# Tuning an antibody Fv against a DUF507 family protein

The surface covered by this antibody Fv centres on a loop of the target where small and nonpolar side chains lie beside two aspartates. Around it are helices bearing leucines and charged groups, along with the chain's N-terminus. The target is a DUF507 family protein from Chloroflexota, possibly just one domain of it. Every structure and binding outcome here is a computational prediction, not a measurement.

Target sequence: MPFYTVNLDPILEELDIPMIKSARIEVDRYIQEILGTIDADSETVWPLLHEKLQDPVWAEDFKKQLKAKWDARDWRKGLLS

Starting design: VH: QVQLVQSGAEVKKPGSSVKVSCKASGGSISNFNLSWVRQAPGQGLEWMGWIRVYYDATNYAQKFQGRVIITADESSNTAYMELNSLKSEDTAVYYCAKPVYKLVRVGGELDPRLSVIWGQGTMVTVSS VL: DIVLTQTPLSLPVSLGDQASISCRSSQSLLLSDGNIFLHWYLQKPGQSPKLLIYKVSNRASGVPDRFSGSGSGTDFTLKISRVEAEDLGVYFCSQNTKAPSRTFGAGTKLELK

Computed backbone of the complex, before any changes:
């Protein structure tokens, strides 16, 4: 049963973010920070995100924020590669 | 609506282990982020760790790292917290808890409103 | 870990009094997007904690408007405009700003004089 981040695969591809489990966990955290939740269930996050993404201006800013959070991730905490 | 029902009270000897269960109803545990919190008699709340069941991903508070194991069994819709090498200081009520966000439309926009669902607590007494 | 320091630890009141409880964080809870994940719980004897205020100032469902929260950065306050008997118990502040860092204050016991 896919988590809501599967619905973002086109955006993840556009942003050059890997579509693997460890990356999806981080992406979910960043998305929830942008949305103002923490530890929300997929069934909460997806309807909220999906509605906001219908606004093209918001969606472009969202992609910028998500990419910025992904690029700034702390490599010493778990992504030493 | 989600409810969390925990296993009954336990009396344990120092050096042994305890495994407390937290059974969910009104929702599939597969999609839950579930925390474990304890409270020693007459004292404050202490976060132990959580599990994001979908990813089988756990995080533990540093104090409990190496002694606590949090798991979930999706077939029984039940989460577990196991605490090993018990000491008298581990005497406490153990809670499972889950955040729940309800989406409410405010001024044309969805607003995620937080509530928290707690299990009833499980008393674990560690005595010789 | 982020330490939350509550003051006072005991707050004796008469019914109808205004009450004010402080929570100070050892580091800023302000995230780059402006969110602050600082919450308040009330625990009555023999019960599980109950969420009162989330994200500094938002009342949880069913919480009367005599409860209000405020604060910024490291200093946060819970106020009760007129204390009622049902408000007696122990109040905890809590933060979950970054996973897995989740902490609670030691508690403030609101009790009758």
């Amino acid at each position: 049963m896919p988590f809501y981040t599967v619905n973002l695969d086109p955006i993840l591809e556009e942003l050059d973010i890997p579509m693997i489990k460890s990356a999806r966990i981080e992406v979910d955290r960043y998305i929830q920070e942008i949305l103002g939740t923490i530890d929300a269930d997929s069934e909460t996050v997806w309807p909220l995100l999906h509605e906001k993404l219908q606004d093209p201006v918001w969606a472009e800013d969202f992609k910028k924020q998500l990419k910025a959070k992904w690029d700034a991730r702390d490599w010493r905490k778990g992504l030493l590669s | 609506q989600v409810q969390l029902v925990q296993s009954g009270a336990e009396v344990k000897k120092p050096g042994s282990s305890v495994k407390v269960s937290c059974k969910a109803s009104g929702g599939s545990i597969s999609n839950f982020n579930l925390s474990w919190v304890r409270q020693a008699p007459g004292q404050g709340l202490e976060w132990m760790g959580w599990i994001r069941v979908y990813y089988d991903a756990t995080n533990y508070a540093q104090k409990f790292q190496g002694r606590v194991i949090i798991t979930a069994d999706e077939s029984s819709n039940t989460a577990y917290m196991e605490l090993n090498s018990l000491k008298s200081e581990d005497t406490a009520v153990y809670y499972c808890a889950k955040p729940v966000y309800k989406l409410v439309r405010v001024g044309g926009e969805l607003d995620p409103r937080l509530s928290v669902i707690w299990g009833q607590g499980t008393m674990v007494t560690v005595s010789s | 870990d982020i330490v939350l320091t509550q003051t006072p630890l005991s707050l004796p009141v008469s019914l109808g009094d205004q009450a004010s409880i402080s929570c100070r964080s050892s580091q800023s809870l302000l995230l780059s997007d402006g969110n602050i994940f600082l919450h308040w719980y009330l625990q009555k004897p023999g019960q599980s904690p109950k969420l009162l205020i989330y994200k500094v100032s938002n009342r949880a469902s069913g919480v009367p408007d005599r409860f209000s929260g405020s604060g910024s950065g490291t200093d946060f306050t819970l106020k009760i405009s007129r204390v009622e008997a049902e408000d007696l118990g122990v109040y905890f502040c809590s933060q979950n700003t970054k996973a897995p860092s989740r902490t609670f204050g030691a508690g403030t016991k609101l009790e009758l004089k």

Numbering is sequential along each chain. Binder residues are marked VH or VL, and unmarked residues belong to the target.

## Round 1

The changes are VH asparagine 33 to threonine and VH arginine 105 to serine. The asparagine rests against Asp39, and the arginine forms a salt bridge with Glu51.

Computed binding goes down sharply from the starting design, which remains the running best. No reliable pose emerges. Serine cannot replace the arginine's charge, but either change could be responsible.

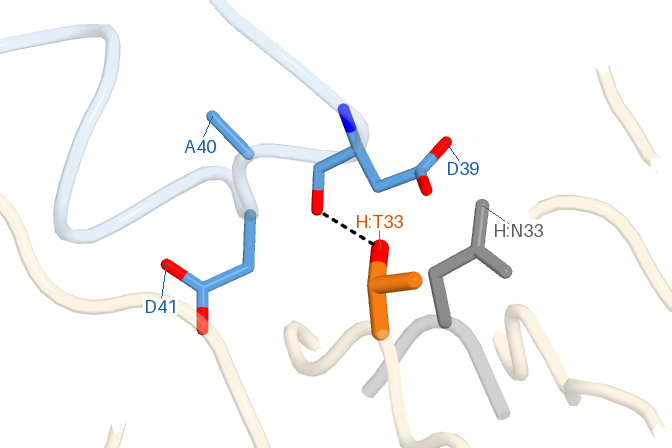
VH asparagine 33 to threonine near Asp39, Ala40 and Asp41, with the old side chain gray, the new one orange and target residues blue. The close-ups each come from a single predicted structure, whose polar contacts are dashed; the text counts only contacts that most of the models share.

## Round 2

VH glutamate 109 to tyrosine comes with VH leucine 110 to valine. The glutamate grazes Glu51 and Lys52, while the leucine lies against Leu48 and Glu51.

The predicted effect is strongly negative, and both are dropped. The tyrosine finds no stable partner. Valine keeps Glu51 but loses Leu48, suggesting it is too short, though contacts also shift around Ile38 and Thr44.

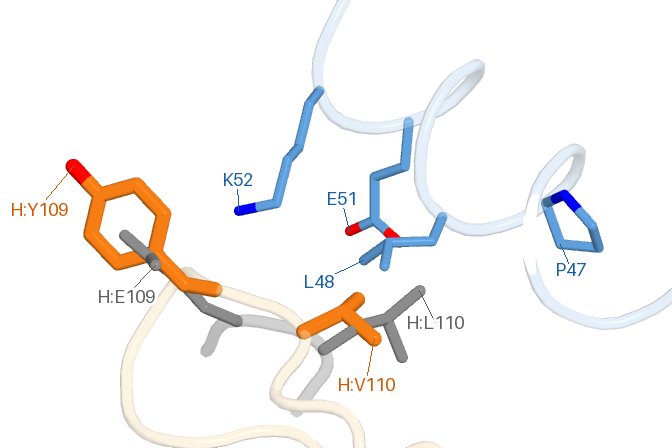
VH leucine 110 to valine and VH glutamate 109 to tyrosine, with Pro47, Leu48, Glu51 and Lys52.

## Round 3

This round tries VH asparagine 33 to arginine and VH arginine 105 to tyrosine, again altering the contacts with Asp39 and Glu51.

Computed binding falls far below the running best, which stands. The model cannot place the Fv with confidence. Both variants at this pair of positions remove the Glu51 salt bridge, but both also replace the asparagine, so the cause stays open.

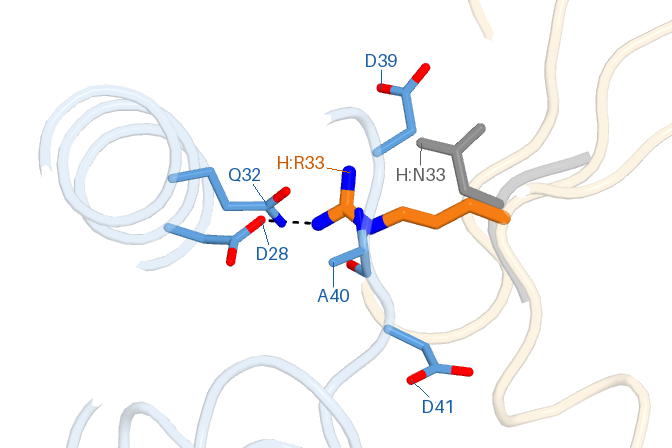
VH asparagine 33 to arginine, with Asp28, Gln32, Asp39, Ala40 and Asp41.

## Round 4

VH tyrosine 55 to phenylalanine is paired with VL phenylalanine 37 to tyrosine. The VH ring sits against Phe3, Lys21, Arg24 and Ile25, and its backbone hydrogen-bonds to Lys21. The VL ring covers Gly36, Thr37 and Ile38.

Computed binding goes up, making this the running best. VH Phe55 keeps the same contacts, so the hydroxyl appears dispensable among these largely nonpolar surfaces. VL Tyr37 retains only Ile38. Elsewhere, VH Trp50 reaches Asp39, and VH Leu103 and VH Leu110 reach Pro47, while contacts with Met1 and Thr44 are lost. Neither change can take sole credit.

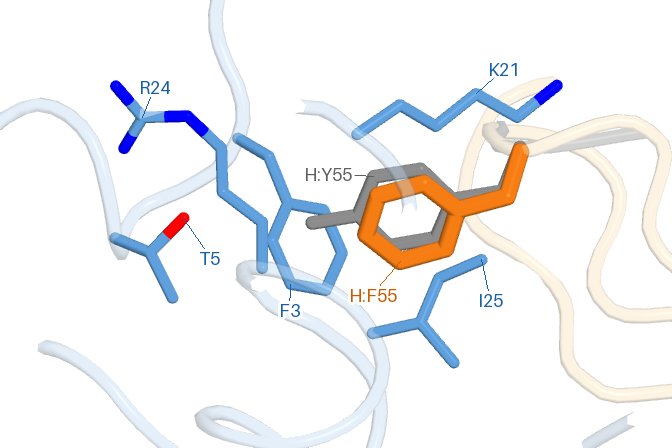
VH tyrosine 55 to phenylalanine, with Phe3, Thr5, Lys21, Arg24 and Ile25.

## Round 5

Next come VH threonine 58 to valine and VH leucine 103 to asparagine. The threonine has no consistent target contact, and the leucine touches Pro47 and Leu48.

The predicted effect is large and negative, so neither is kept. No dependable pose is found. A polar amide probably suits this nonpolar patch poorly, although the valine could also disturb its own loop.

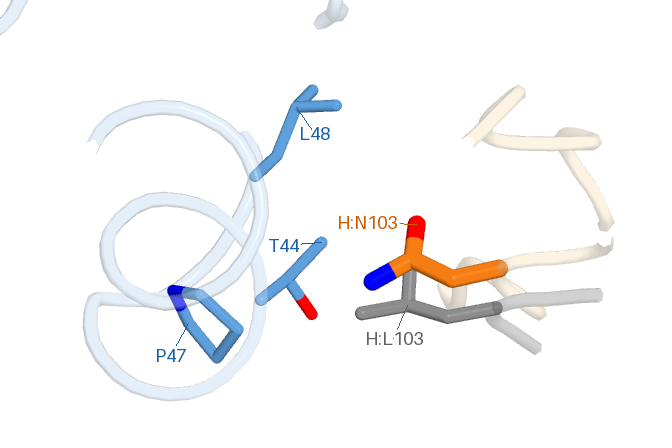
VH leucine 103 to asparagine, with Thr44, Pro47 and Leu48.

## Round 6

VH proline 112 to valine accompanies VL asparagine 96 to serine. The proline nestles against Thr37 and Leu48, whereas the asparagine only brushes Ile38.

Computed binding goes down steeply, leaving the running best in place. Serine still brushes Ile38, but valine merely skims Thr37, Thr44 and Leu48, and VH Leu103 loses Leu48. Proline's rigid ring may hold CDR-H3 in a shape that fits the target.

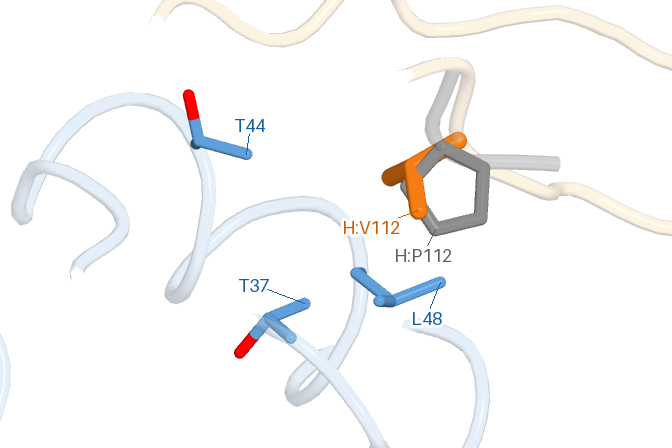
VH proline 112 to valine, with Thr37, Thr44 and Leu48.

## Round 7

The single change is VL arginine 102 to tyrosine. The arginine makes a salt bridge with Asp39.

The predicted effect is negative, and the arginine stays. Tyrosine hydrogen-bonds to Asp39, but VH Trp50 loses Asp39, VL Tyr54 loses Ile38, and a salt bridge between VL Asp33 and Lys69 disappears. In this setting, the new bond apparently does not offset the losses.

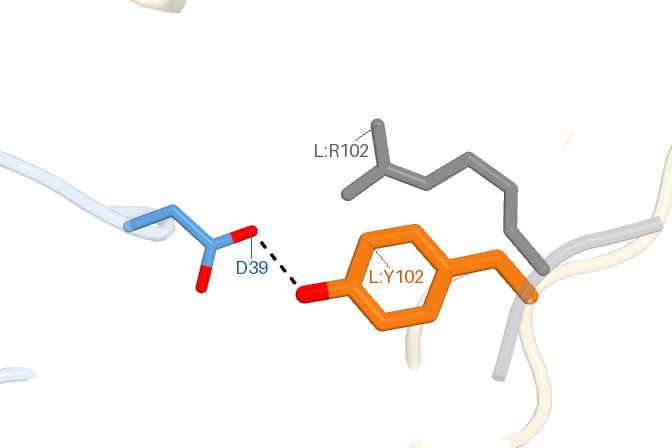
VL arginine 102 to tyrosine beside Asp39.

## Round 8

The changes are VH tyrosine 54 to leucine and VH leucine 103 to isoleucine. The tyrosine lies over Pro2 and Phe3 and hydrogen-bonds to the Phe3 backbone. The leucine meets Pro47 and Leu48.

Down goes computed binding, by a wide margin, and both are discarded. VH Leu54 touches only Phe3, without the hydrogen bond, while VH Ile103 trades Pro47 for Thr44. Neighbouring contacts loosen too. A weaker hold on the N-terminus is one plausible cause.

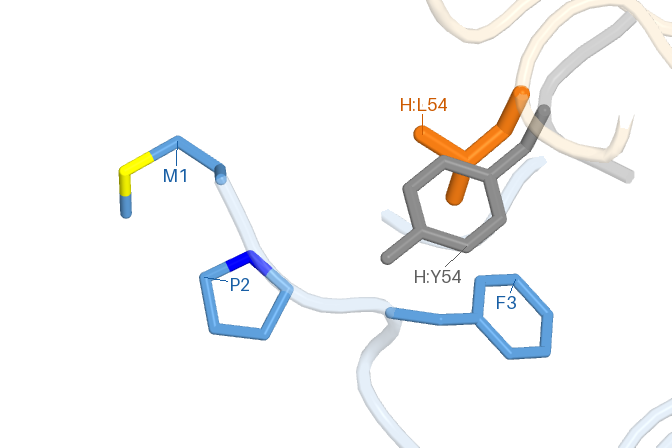
VH tyrosine 54 to leucine, with Met1, Pro2 and Phe3.

## Round 9

VH asparagine 59 to serine joins VH tyrosine 101 to arginine. The asparagine makes no lasting target contact. The tyrosine fits against Thr37, Ala40 and Thr44 and hydrogen-bonds to the Ile38 backbone.

The predicted effect is heavily negative, and the running best holds. The pose is uncertain, but a flexible, charged arginine seems a poor substitute for a flat ring among these small side chains.

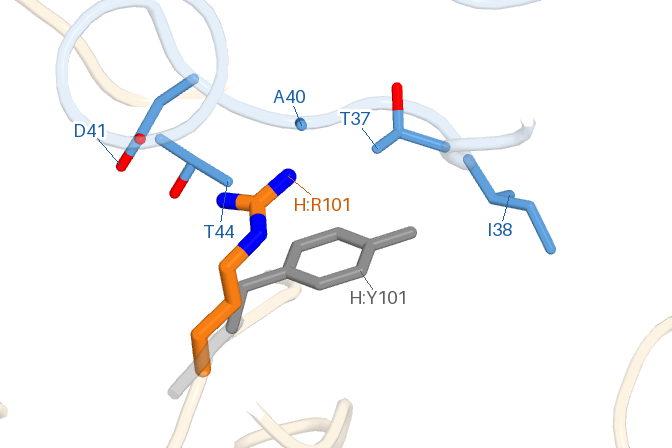
VH tyrosine 101 to arginine, overlaid on the earlier design's pose, with Thr37, Ile38, Ala40, Asp41 and Thr44.

## Round 10

This round combines VH lysine 98 to phenylalanine with VH proline 99 to tryptophan. The lysine forms a salt bridge with Asp41, and the proline rests on Asp39.

Computed binding goes down a long way, so neither carries forward. No trustworthy pose results. The bulky rings may crowd the acidic loop while depriving Asp41 of its charged partner.

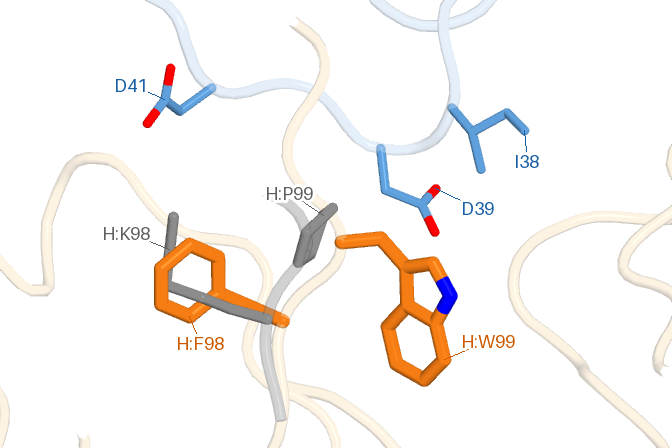
VH proline 99 to tryptophan and VH lysine 98 to phenylalanine, overlaid on the earlier design's pose, with Ile38, Asp39 and Asp41.

## Round 11

VL aspartate 33 to glutamate comes with VL tyrosine 37 to phenylalanine, restoring the original ring. The aspartate pairs with Lys69 but sits near the like charge of Glu33. The tyrosine touches Ile38.

The predicted effect is positive, and this becomes the running best. VL Glu33 keeps the salt bridge and now lies against the target's Glu33, though the like charges remain close. VL Phe37 regains Gly36, while VH Leu110 loses a backbone hydrogen bond to Glu51. The glutamate's longer reach, the ring's closer fit, or both may explain the gain.

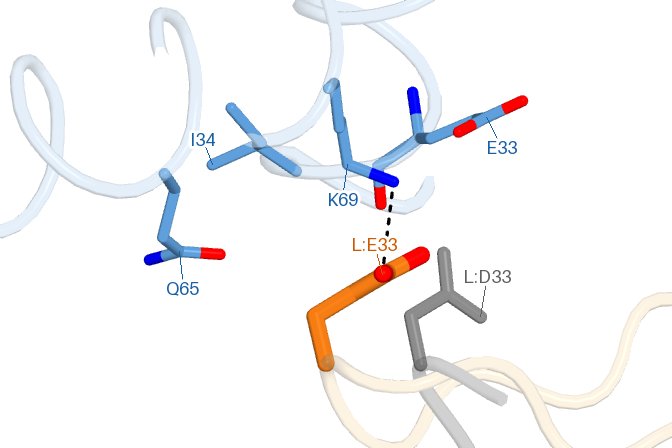
VL aspartate 33 to glutamate, with the target's Glu33, Ile34, Gln65 and Lys69.

## Round 12

The changes are VH leucine 103 to methionine and VH leucine 114 to lysine. The first leucine contacts Pro47 and Leu48, and the second contacts Ile38.

Computed binding drops far beneath the new running best, and both leucines stay. The model settles on no convincing pose. A charge against nonpolar Ile38 may be costly, though methionine could contribute.

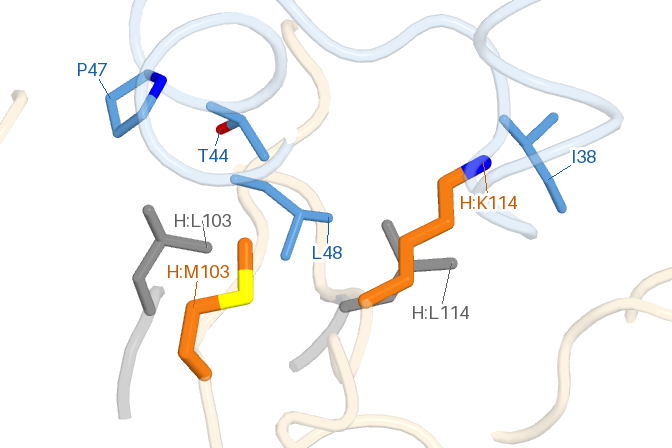
VH leucine 103 to methionine and VH leucine 114 to lysine, with Ile38, Thr44, Pro47 and Leu48.

## Round 13

VH leucine 110 to glycine is tried with VL threonine 97 to valine. The leucine spans Pro47, Leu48 and Glu51, and the threonine grazes Glu33.

The predicted effect is negative, so the running best is unchanged. Glycine scarcely reaches Leu48 and Glu51, and valine only skims Arg29 and Ile38. As in round 2, a smaller residue at VH 110 covers less of the helix, which probably contributes.

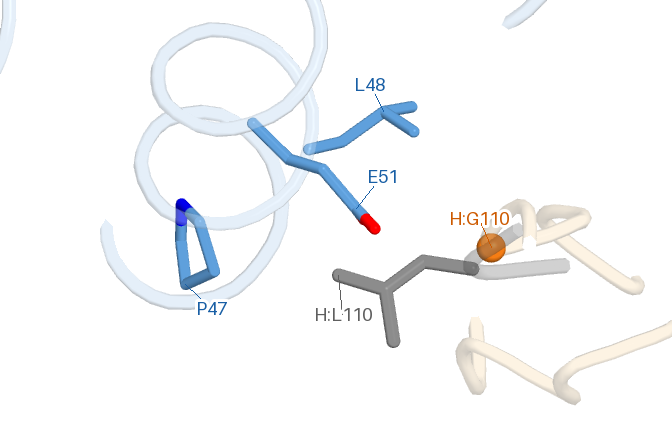
VH leucine 110 to glycine, with Pro47, Leu48 and Glu51.

## Round 14

VH glutamate 109 to aspartate is combined with VL arginine 102 to asparagine. The glutamate lightly touches Glu51, and the arginine pairs with Asp39.

Computed binding goes down markedly, a large loss, and neither is retained. The Fv's placement is unreliable. Asparagine may be too short to engage Asp39, but the changes cannot be separated.

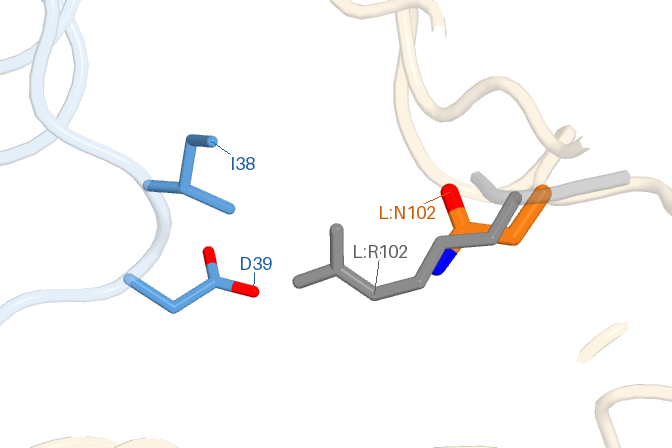
VL arginine 102 to asparagine, overlaid on the earlier design's pose, with Ile38 and Asp39.

## Round 15

VL arginine 102 to tyrosine returns, again replacing the salt bridge with Asp39, now in a design carrying VL Glu33 and VL Phe37.

Computed binding goes up, and the change is kept. Tyrosine both hydrogen-bonds to Asp39 and presses against it. VH Trp50 again loses Asp39, and VL Lys98 nears the like-charged Arg29, but the Lys69 salt bridge survives. Only the round 11 changes distinguish this design from that of round 7, so they presumably let the tyrosine fit without the same cost.

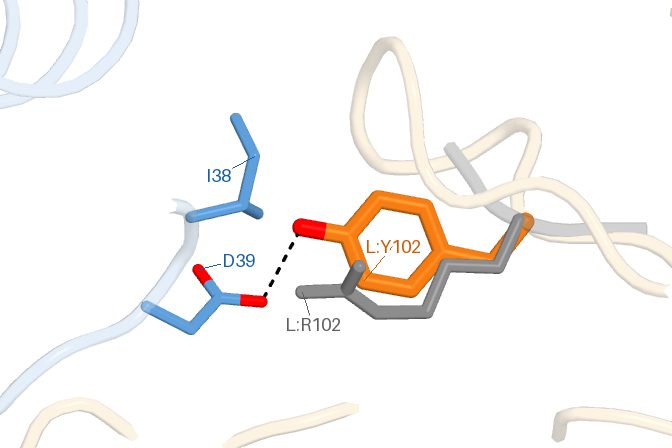
VL arginine 102 to tyrosine, with Ile38 and Asp39.

## The overall best design

The round 15 design is the overall best, with a confidently modelled interface and predicted binding far above the start. Its net changes are VH tyrosine 55 to phenylalanine, VL aspartate 33 to glutamate and VL arginine 102 to tyrosine.

Final design: VH: QVQLVQSGAEVKKPGSSVKVSCKASGGSISNFNLSWVRQAPGQGLEWMGWIRVYFDATNYAQKFQGRVIITADESSNTAYMELNSLKSEDTAVYYCAKPVYKLVRVGGELDPRLSVIWGQGTMVTVSS VL: DIVLTQTPLSLPVSLGDQASISCRSSQSLLLSEGNIFLHWYLQKPGQSPKLLIYKVSNRASGVPDRFSGSGSGTDFTLKISRVEAEDLGVYFCSQNTKAPSYTFGAGTKLELK

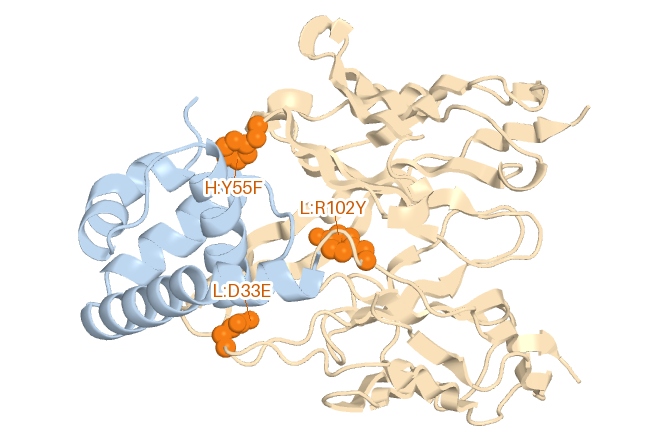
The whole final complex, with the target pale blue, the binder pale orange and side chains that differ from the start as orange spheres.

## What the target wants

The predictions favor rings around the central loop: VH Tyr101 against Thr37 and Ala40, VL Phe37 over Gly36 to Ile38, and VL Tyr102 at Asp39, the last only alongside the round 11 changes. Near the N-terminus, they favor VH Tyr54 for its backbone hydrogen bond and an aromatic ring at VH 55. Around Leu48, they favor nonpolar VH Leu103, VH Leu110 and VH Pro112.

The favored design also matches charges, with VH Arg52 at Asp28, VH Lys98 at Asp41, VH Arg105 at Glu51, VH Glu109 at Lys52 and VL Glu33 at Lys69.

The predictions argue against shrinking the residues that cover Leu48, placing polar or charged groups on the nonpolar patches, and putting bulky rings at VH 98 and VH 99. These warnings come from paired changes, so each position's share is inferred.